The starting design is an antibody Fv, a paired heavy and light variable domain, modelled against a DUF1653 domain-containing protein.

Target: MNTREIKIGAKYRHFKGNEYLVLHVAKHSETLEEYVVYQALYGERGIWIRPLEMFLSMKEVEEKQVFRFEEIL

Starting design: VH: QVHLVQSGAEVKEPGSSVTVSCKASGGFSSIPALSWVRQAPGQGLEWMGGINRLLGTITSAQRFQGRVTFTADESTTTVYMDLSSLRSDDTAVYYCARVLLMKEGGDDNWEFLGLDSWGQGTLVTVSS VL: EIVMTQSPATLSLSSGERATLSCRASRSVSTDLAWYQQKPGQAPRLLIYDASFLQTGFSARFAGSGSGTEFTLTISSLQSEDSAIYYCQQSYDSDSITFGQGTKVEIK

Folding the sequences together gives this model.
């Protein structure tokens, strides 16, 4: 369980290695669920959304817990 | 909102083929991929494969390779499952379902999260 | 192929009791696990995705946990509408999706 807060404007690295820029946090107009709006820093630099809780969640990689997206300082 | 409407029930002879259709009544814009899952009477769920419309790829579960074909018609927003060489143990309810996909980034990396919208199911009965 | 094994086959409990359903994978599936609820005569409904995230429209009485090879679905105060068969499903190998055989939950 993590308690991280999203940093709008910060860069994040996905556990598979690709990097993203967090642009905003938006709410779904019907459910009020929060979504991270983020942009790929590779390829065509597409803009994506996913649930905030999932963006900040953990994954298991080779029996270790890692951040799904880790802030790049 | 995704709404998947399947074709009606079918009764088939052994050795024949069946086509089950799955129409996205609201169109394909929110359906990047579809899977097919079947369920024999009183049994569990069995993934058959599906189509990824964004990548243009088709995947069939190994046990159905050679017998199952998936196609999509973009103009009618309909996906088809064709199963050939039918046997009595192919009697089942056949479901189509939207894949909840999440882009992981990278050129070909997509995360399959689950099947979040299901058609009503199509009973296919293969007589003995 | 990754084999998913659920236990118990049937859970028969009184209303208000806590239900605990187990799902084991034959090798690690990371957090790539979903749970489905299926009521008689209906299509399955996605309940939990990515091991622990509750799908919109389900009560917070449902909770998923686990990673790797061992996963749990918990129903904290069993209600009559929770009577159903529950399936787990791995998508770690997205070219060979597999389901568990199901756990039937029934109210005595």
């Amino acid at each position: 369980m993590n308690t991280r807060e999203i940093k709008i404007g910060a860069k994040y690295r996905h556990f598979k290695g690709n990097e993203y820029l967090v642009l905003h946090v938006a709410k779904h107009s019907e459910t009020l669920e929060e979504y991270v709006v983020y942009q790929a820093l590779y390829g065509e630099r597409g803009i994506w959304i996913r649930p905030l809780e999932m963006f900040l969640s953990m994954k298991e990689v080779e029996e270790k817990q890692v951040f799904r997206f880790e802030e790049i300082l | 909102q995704v709404h998947l409407v399947q074709s009606g029930a079918e009764v088939k002879e052994p050795g024949s083929s069946v086509t089950v259709s799955c129409k996205a009544s609201g169109g394909f814009s929110s359906i990047p991929a579809l899977s097919w899952v079947r369920q024999a009477p009183g049994q569990g769920l069995e993934w058959m494969g599906g189509i990824n419309r964004l990548l243009g790829t088709i995947t069939s579960a190994q046990r159905f390779q050679g017998r199952v074909t998936f196609t999509a018609d973009e103009s009618t927003t309909t996906v088809y499952m064709d199963l050939s060489s039918l046997r009595s143990d192919d009697t089942a309810v056949y479901y189509c379902a939207r894949v909840l996909l999440m882009k992981e980034g990278g050129d070909d990396n997509w995360e399959f999260l689950g099947l979040d919208s299901w058609g009503q199911g199509t009973l296919v009965t293969v007589s003995s | 192929e990754i084999v998913m094994t659920q236990s118990p086959a049937t859970l028969s409990l009184s209303s208000g009791e806590r239900a605990t359903l187990s799902c084991r994978a034959s090798r690690s599936v990371s957090t790539d696990l979903a749970w489905y609820q299926q009521k008689p005569g209906q299509a399955p409904r996605l309940l939990i995705y990515d091991a622990s995230f509750l799908q919109t429209g389900f009560s917070a009485r449902f909770a998923g946990s686990g990673s790797g090879t061992e996963f749990t679905l918990t129903i904290s105060s069993l209600q009559s509408e929770d009577s159903a068969i529950y399936y787990c499903q791995q998508s770690y190998d997205s070219d060979s999706i597999t389901f568990g055989q199901g756990t039937k939950v029934e109210i005595k």

Residues are numbered sequentially along each chain, not by an antibody scheme. All structures and effects described here come from computation, and none from experiment.

The heavy chain binds through CDR-H3. Heavy M102 and L113 lie against target M54, heavy K103 and W110 rest on target W48, and heavy E104 hydrogen-bonds to target H14 and Y20. Heavy E111, light D32 and light D50 form salt bridges with target K59, and E111 and D50 also pair with target R68. Light F53 covers the target's helical turn at E53 and M54, while light S30, S67 and G68 hydrogen-bond to target E60.

## Round 1

What happens when light D32N removes a negative charge from CDR-L1?

Prediction: The modelled interaction gets stronger. The salt bridge to target K59 becomes a hydrogen bond, and the backbone of heavy G106 gains a bond to target N18. With other acidic groups around K59, a neutral partner may suffice here. The change is kept.

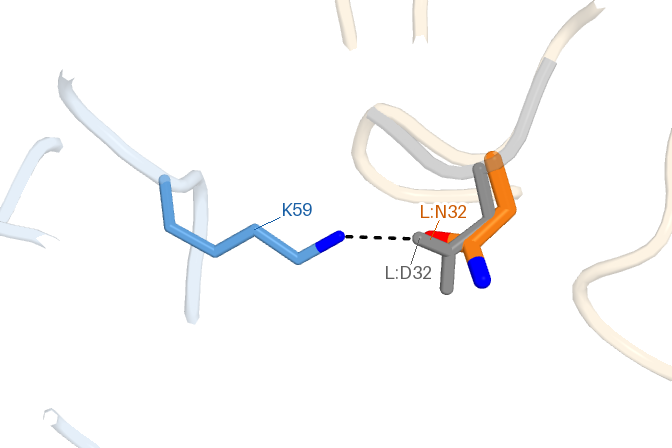
Light D32N beside target K59, with the old side chain in gray, the new one in orange and the target's residues in blue. Each close-up shows one of several predicted models, with close polar atoms joined by dashes; the text follows the consensus of the predictions, so the two can differ.

## Round 2

How do heavy M102Y and G105E fare together with light S30N and N32D?

Prediction: Binding is predicted to be reduced. Heavy Y102 adds packing on target P51, heavy E105 reaches target Y42, R45, G46 and W48, light N30 leans on target E60, and light D32 restores its salt bridge. However, the pose shifts, heavy K103 loses target W48 and R50, and heavy E104 loses its hydrogen bond to target H14. The new contacts apparently cannot replace the old, though no one change can be blamed. All four are dropped.

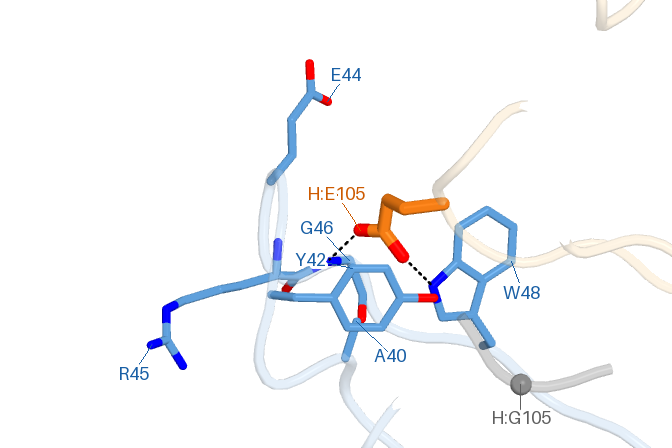
Heavy G105E among target Y42, R45, G46 and W48, with the old binder laid onto the new pose.

## Round 3

What does heavy M102Q do in CDR-H3?

Prediction: The predicted effect is negative. Glutamine packs on target R50 and M54 just as methionine does. A polar amide is probably a poorer match for the greasy side chain of M54, so methionine stays.

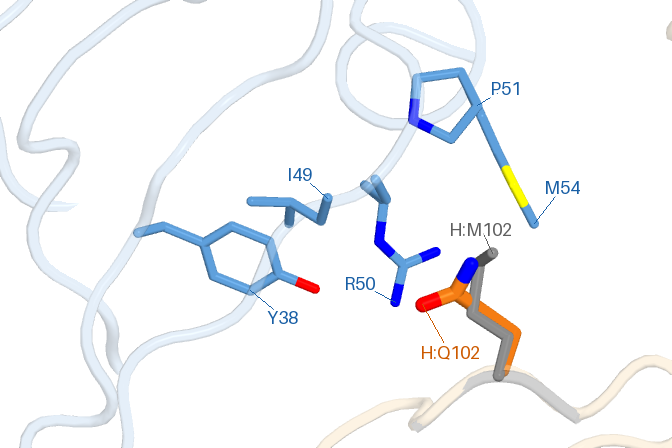
Heavy M102Q near target R50, P51 and M54.

## Round 4

What follows from combining heavy E104L, D107I and E111F with light T31F?

Prediction: Predicted affinity decreases. In the best design so far, heavy E104 hydrogen-bonds to target H14 and forms salt bridges with target R50 and R68. Leucine can do neither, and light F31 gives up the hydrogen bond to target K59. The binder takes a different pose, with heavy I107 on target H14 and N18 and heavy F111 on target P51. Losing polar anchors may explain the move, and the set is discarded.

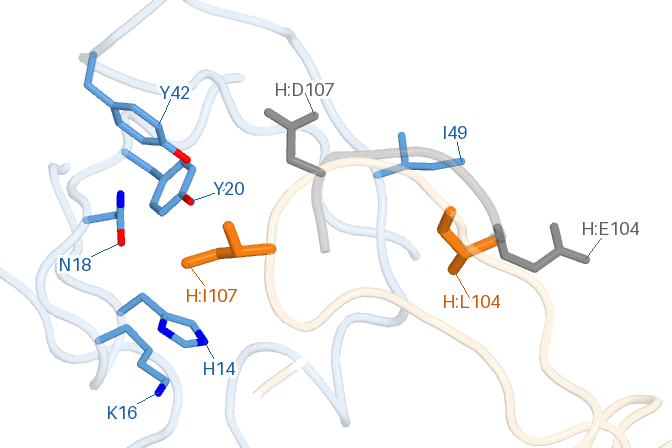
Heavy E104L and D107I near target H14, N18, Y20 and I49, with the old binder laid onto the new pose.

## Round 5

How does the interface respond to heavy K103M?

Prediction: This change is predicted to boost binding. Methionine retains the packing on target W48 and the backbone bond to target R50, and it also touches target Y20. An uncharged, flexible chain plausibly suits these aromatic rings better than lysine does. Nearby, heavy E104 gains packing on target F15, and the bond to target N18 passes from heavy G106 to G105. M103 is carried forward.

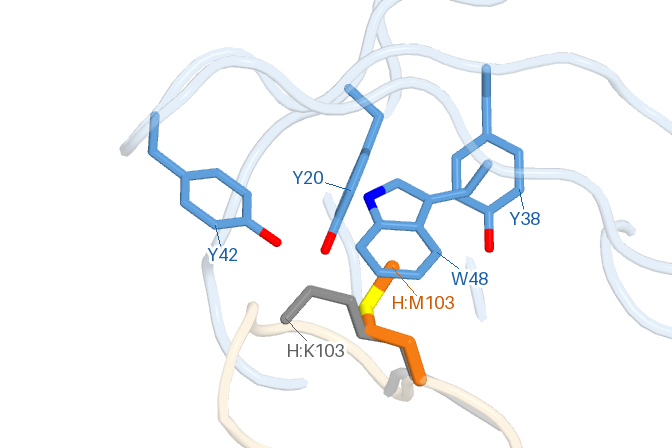
Heavy K103M among target Y20, Y38, Y42 and W48.

## Round 6

What is the effect of heavy L100R, near the base of CDR-H3?

Prediction: Predicted binding is improved. Neither leucine nor arginine makes a lasting contact with the target, so the contacts do not explain the gain. R100 joins the best design so far.

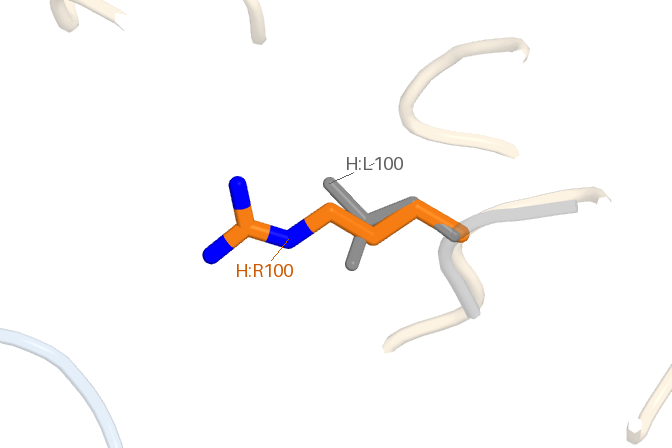
Heavy L100R, with no target residue close enough to be drawn.

## Round 7

What happens when heavy E104Q swaps an acid for an amide?

Prediction: The modelled interaction gets much weaker. Glutamine hydrogen-bonds to target H14 and R50 and packs on target Y20 and Y38, but the salt bridges to target R50 and R68 are gone. Heavy M103 also loses its backbone bond to R50, and heavy G105 its bond to target N18. The negative charge seems to hold this stretch of loop in place, and glutamate stays.

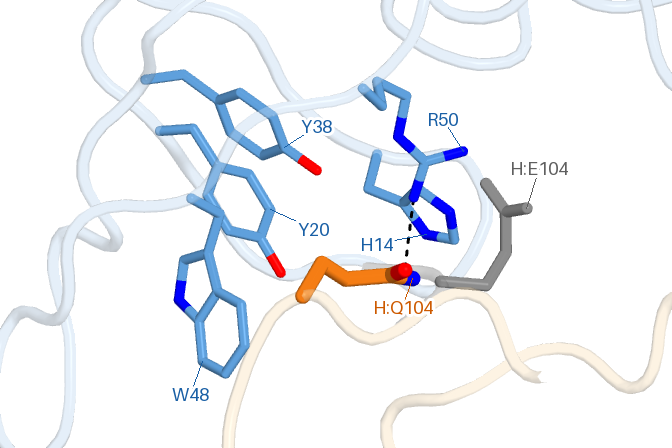
Heavy E104Q near target H14, Y20, Y38 and R50, with the old binder laid onto the new pose.

## Round 8

How do heavy E104D and N109Q combine with light S30R and Y49F?

Prediction: Predicted affinity decreases sharply. Heavy D104 keeps both salt bridges and the bond to target H14, but no longer packs on target F15. Light R30 loses the hydrogen bond to the target E60 backbone, and heavy M103 leaves target Y20. Heavy 109 and light 49 only graze the target before and after. Aspartate's shorter reach may matter, but the four changes cannot be separated, and none is kept.

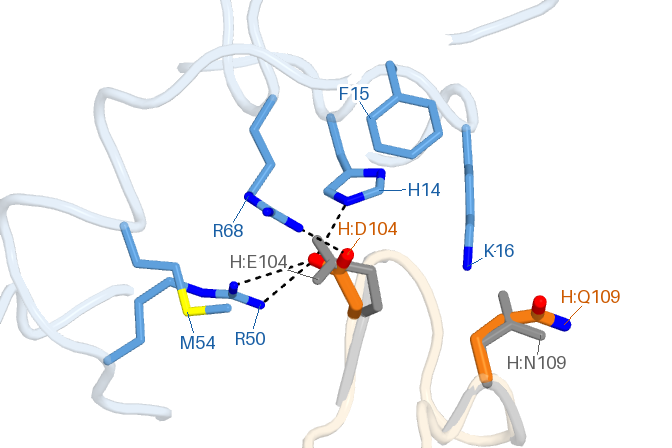
Heavy E104D and N109Q near target H14, F15, K16, R50 and R68.

## Round 9

What does light S30T do in CDR-L1?

Prediction: Predicted binding is essentially unchanged. The hydroxyl trades the backbone of target E60 for target K59, while light T56 picks up contacts with target T31 and E33. Either small polar residue appears able to find a partner. Serine remains.

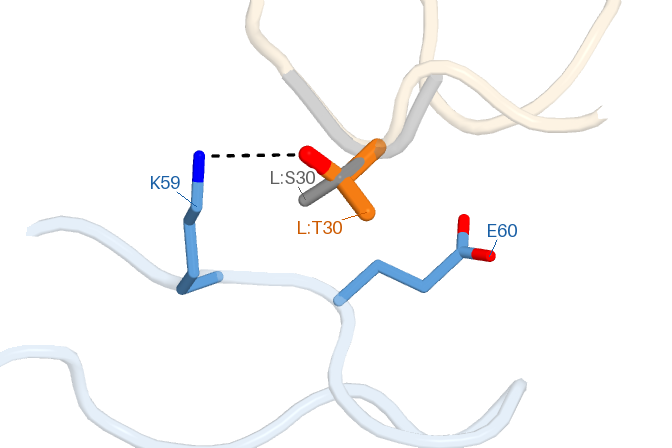
Light S30T beside target K59 and E60.

## Round 10

How does the design fare with heavy G105R?

Prediction: The predicted effect is strongly negative. Glycine's backbone bond to target N18 disappears, and arginine only brushes target Y42 and W48. Heavy M103 loses target Y20, and heavy W110 loses target W48. Together with the shifted pose in round 2, this suggests that the loop fits poorly with a long side chain here. Glycine is retained.

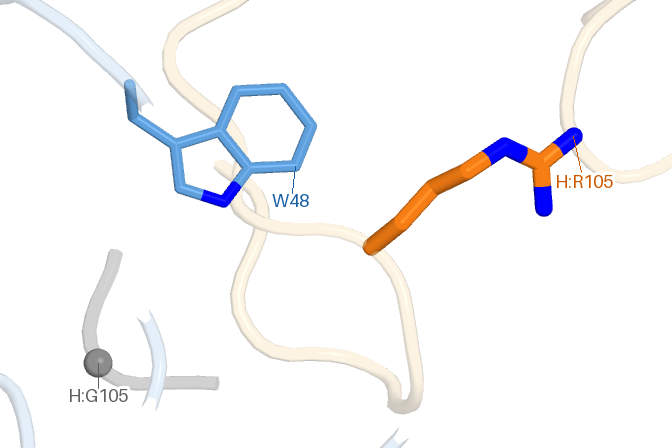
Heavy G105R near target W48, with the old binder laid onto the new pose.

## Round 11

What comes of light F53I in CDR-L2?

Prediction: Predicted affinity holds about level. Isoleucine covers target E53 and M54 as phenylalanine does, so an aromatic ring seems unnecessary. Elsewhere, light D50 loses its salt bridge to target K59, and heavy E104 gains packing on target R68. The change is not adopted.

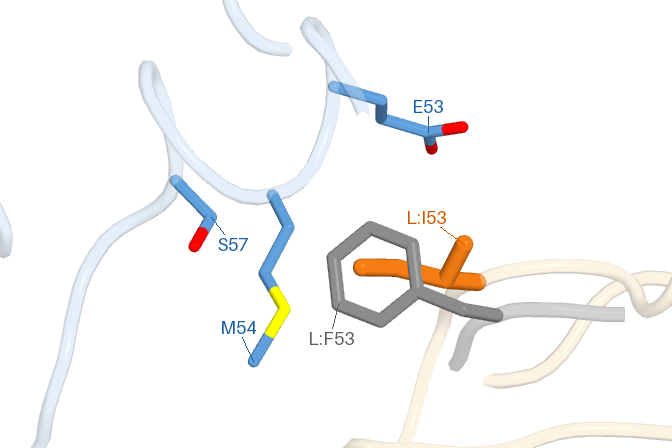
Light F53I against target E53, M54 and S57.

## Round 12

What results from heavy G106V and W110Q together with light Y49F and D50E?

Prediction: The set is predicted to diminish binding greatly. Heavy V106 loses glycine's backbone bond to target Y20, and heavy Q110 exchanges packing on target W48 for a backbone bond to target K16. Light E50 keeps its salt bridges but leaves target M54, which light F49 hardly reaches. The pose shifts, and heavy M103 loses target Y20, W48 and R50. The shares of the loss are unclear, and all four changes are set aside.

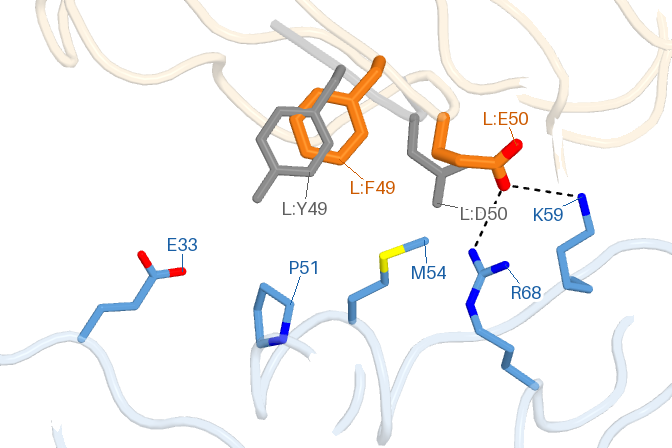
Light D50E and Y49F near target E33, M54, K59 and R68.

## Round 13

What is the effect of heavy M102L?

Prediction: The modelled interaction stays about as strong. Leucine packs on the same target residues, R50 and M54, while light Y49 replaces light D50 against M54. Compared with glutamine in round 3, this suggests that nonpolar character matters more than exact shape. Methionine stays.

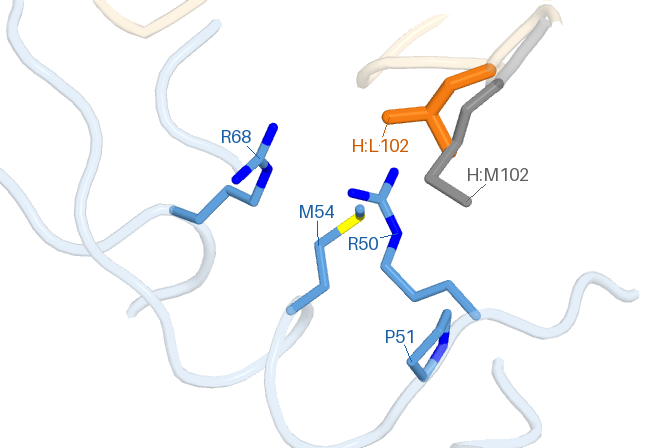
Heavy M102L near target R50, P51, M54 and R68.

## Round 14

What happens with heavy G106K?

Prediction: Predicted binding is greatly reduced. Lysine finds no stable partner, and the backbone bond to target Y20 is lost. As in round 12, the pose shifts, heavy M103 loses target Y20, W48 and R50, and heavy E104 moves against target Y20 and Y38. Seeing the same rearrangement with valine and lysine suggests that the loop depends on glycine's small size or backbone freedom. G106 is retained.

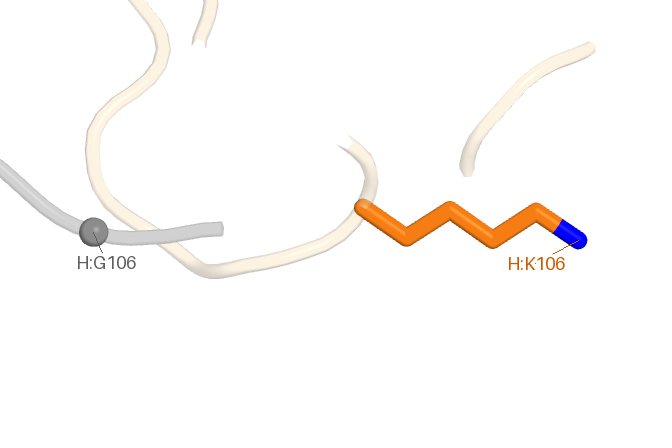
Heavy G106K, with the old binder laid onto the new pose and no target residue close enough to be drawn.

## Round 15

How does light T31S affect the design?

Prediction: The predicted effect is roughly neutral. Serine makes the same hydrogen bond to target K59, so threonine's methyl group probably adds little. Threonine remains.

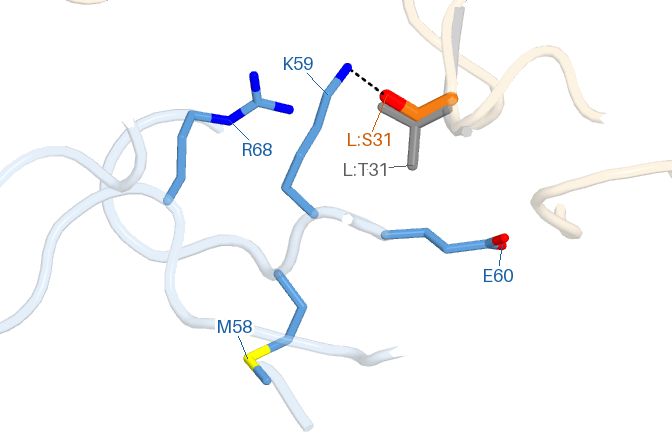
Light T31S near target K59 and E60.

## Round 16

What follows from heavy D107P together with light S30N, F53L and D95P?

Prediction: Predicted affinity increases. Heavy P107 packs on target Y42, which aspartate only skims. Light N30 keeps the bond to the target E60 backbone and adds packing there, light L53 still covers target E53 and M54, and light 95 has no steady contact either way. Light D50 loses target K59, and light S67 and G68 lose target E60. Proline may offer a nonpolar face and a stiffer loop, but no change can be credited alone. All four are kept.

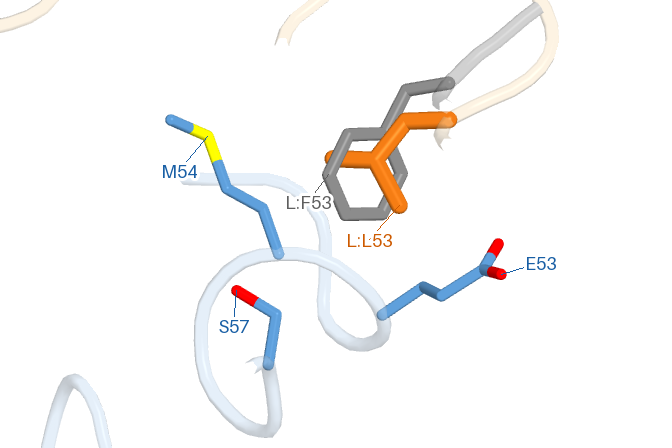
Light F53L against target E53, M54 and S57.

## The final design

The best design overall carries heavy L100R, K103M and D107P and light S30N, D32N, F53L and D95P. Its predicted binding is far stronger than that of the starting design, and its interface is modelled with confidence.

Final design: VH: QVHLVQSGAEVKEPGSSVTVSCKASGGFSSIPALSWVRQAPGQGLEWMGGINRLLGTITSAQRFQGRVTFTADESTTTVYMDLSSLRSDDTAVYYCARVRLMMEGGPDNWEFLGLDSWGQGTLVTVSS VL: EIVMTQSPATLSLSSGERATLSCRASRSVNTNLAWYQQKPGQAPRLLIYDASLLQTGFSARFAGSGSGTEFTLTISSLQSEDSAIYYCQQSYDSPSITFGQGTKVEIK

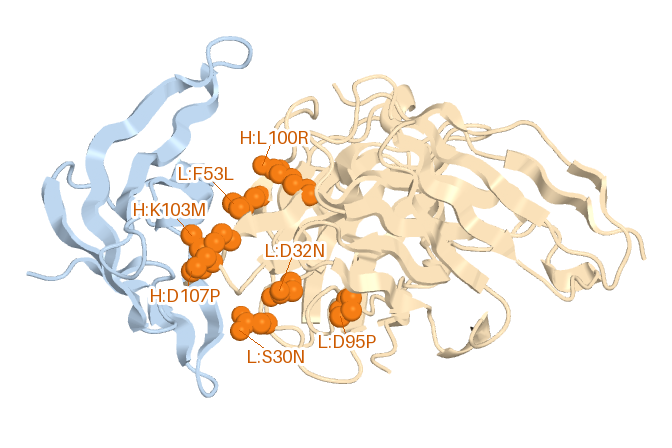
The whole final complex, with the target in pale blue, the binder in pale orange and side chains that differ from the start as orange spheres.

## What this target wants

The predictions favor a CDR-H3 anchored by glutamate at heavy 104, which pairs with target R50 and R68 and hydrogen-bonds to target H14. Around it they favor nonpolar side chains: methionine or leucine at heavy 102 against target M54, and methionine at heavy 103 against target W48. Heavy W110 and L113 complete this packing, and heavy P107 on target Y42 belongs to a favorable set. Arginine is preferred to leucine at heavy 100, for reasons the contacts do not show.

On the light chain, the predictions favor small, neutral hydrogen-bonding residues at 30 to 32, facing target K59 and E60. Aspartate at light 50 pairs with target R68, and light 53 accepts several hydrophobic side chains over target E53 and M54.

They argue against removing the charge at heavy 104, putting a polar amide at heavy 102, or replacing the glycines at heavy 105 and 106 with larger residues. New contacts tend not to pay off when they displace the CDR-H3 backbone from target N18, Y20 and R50.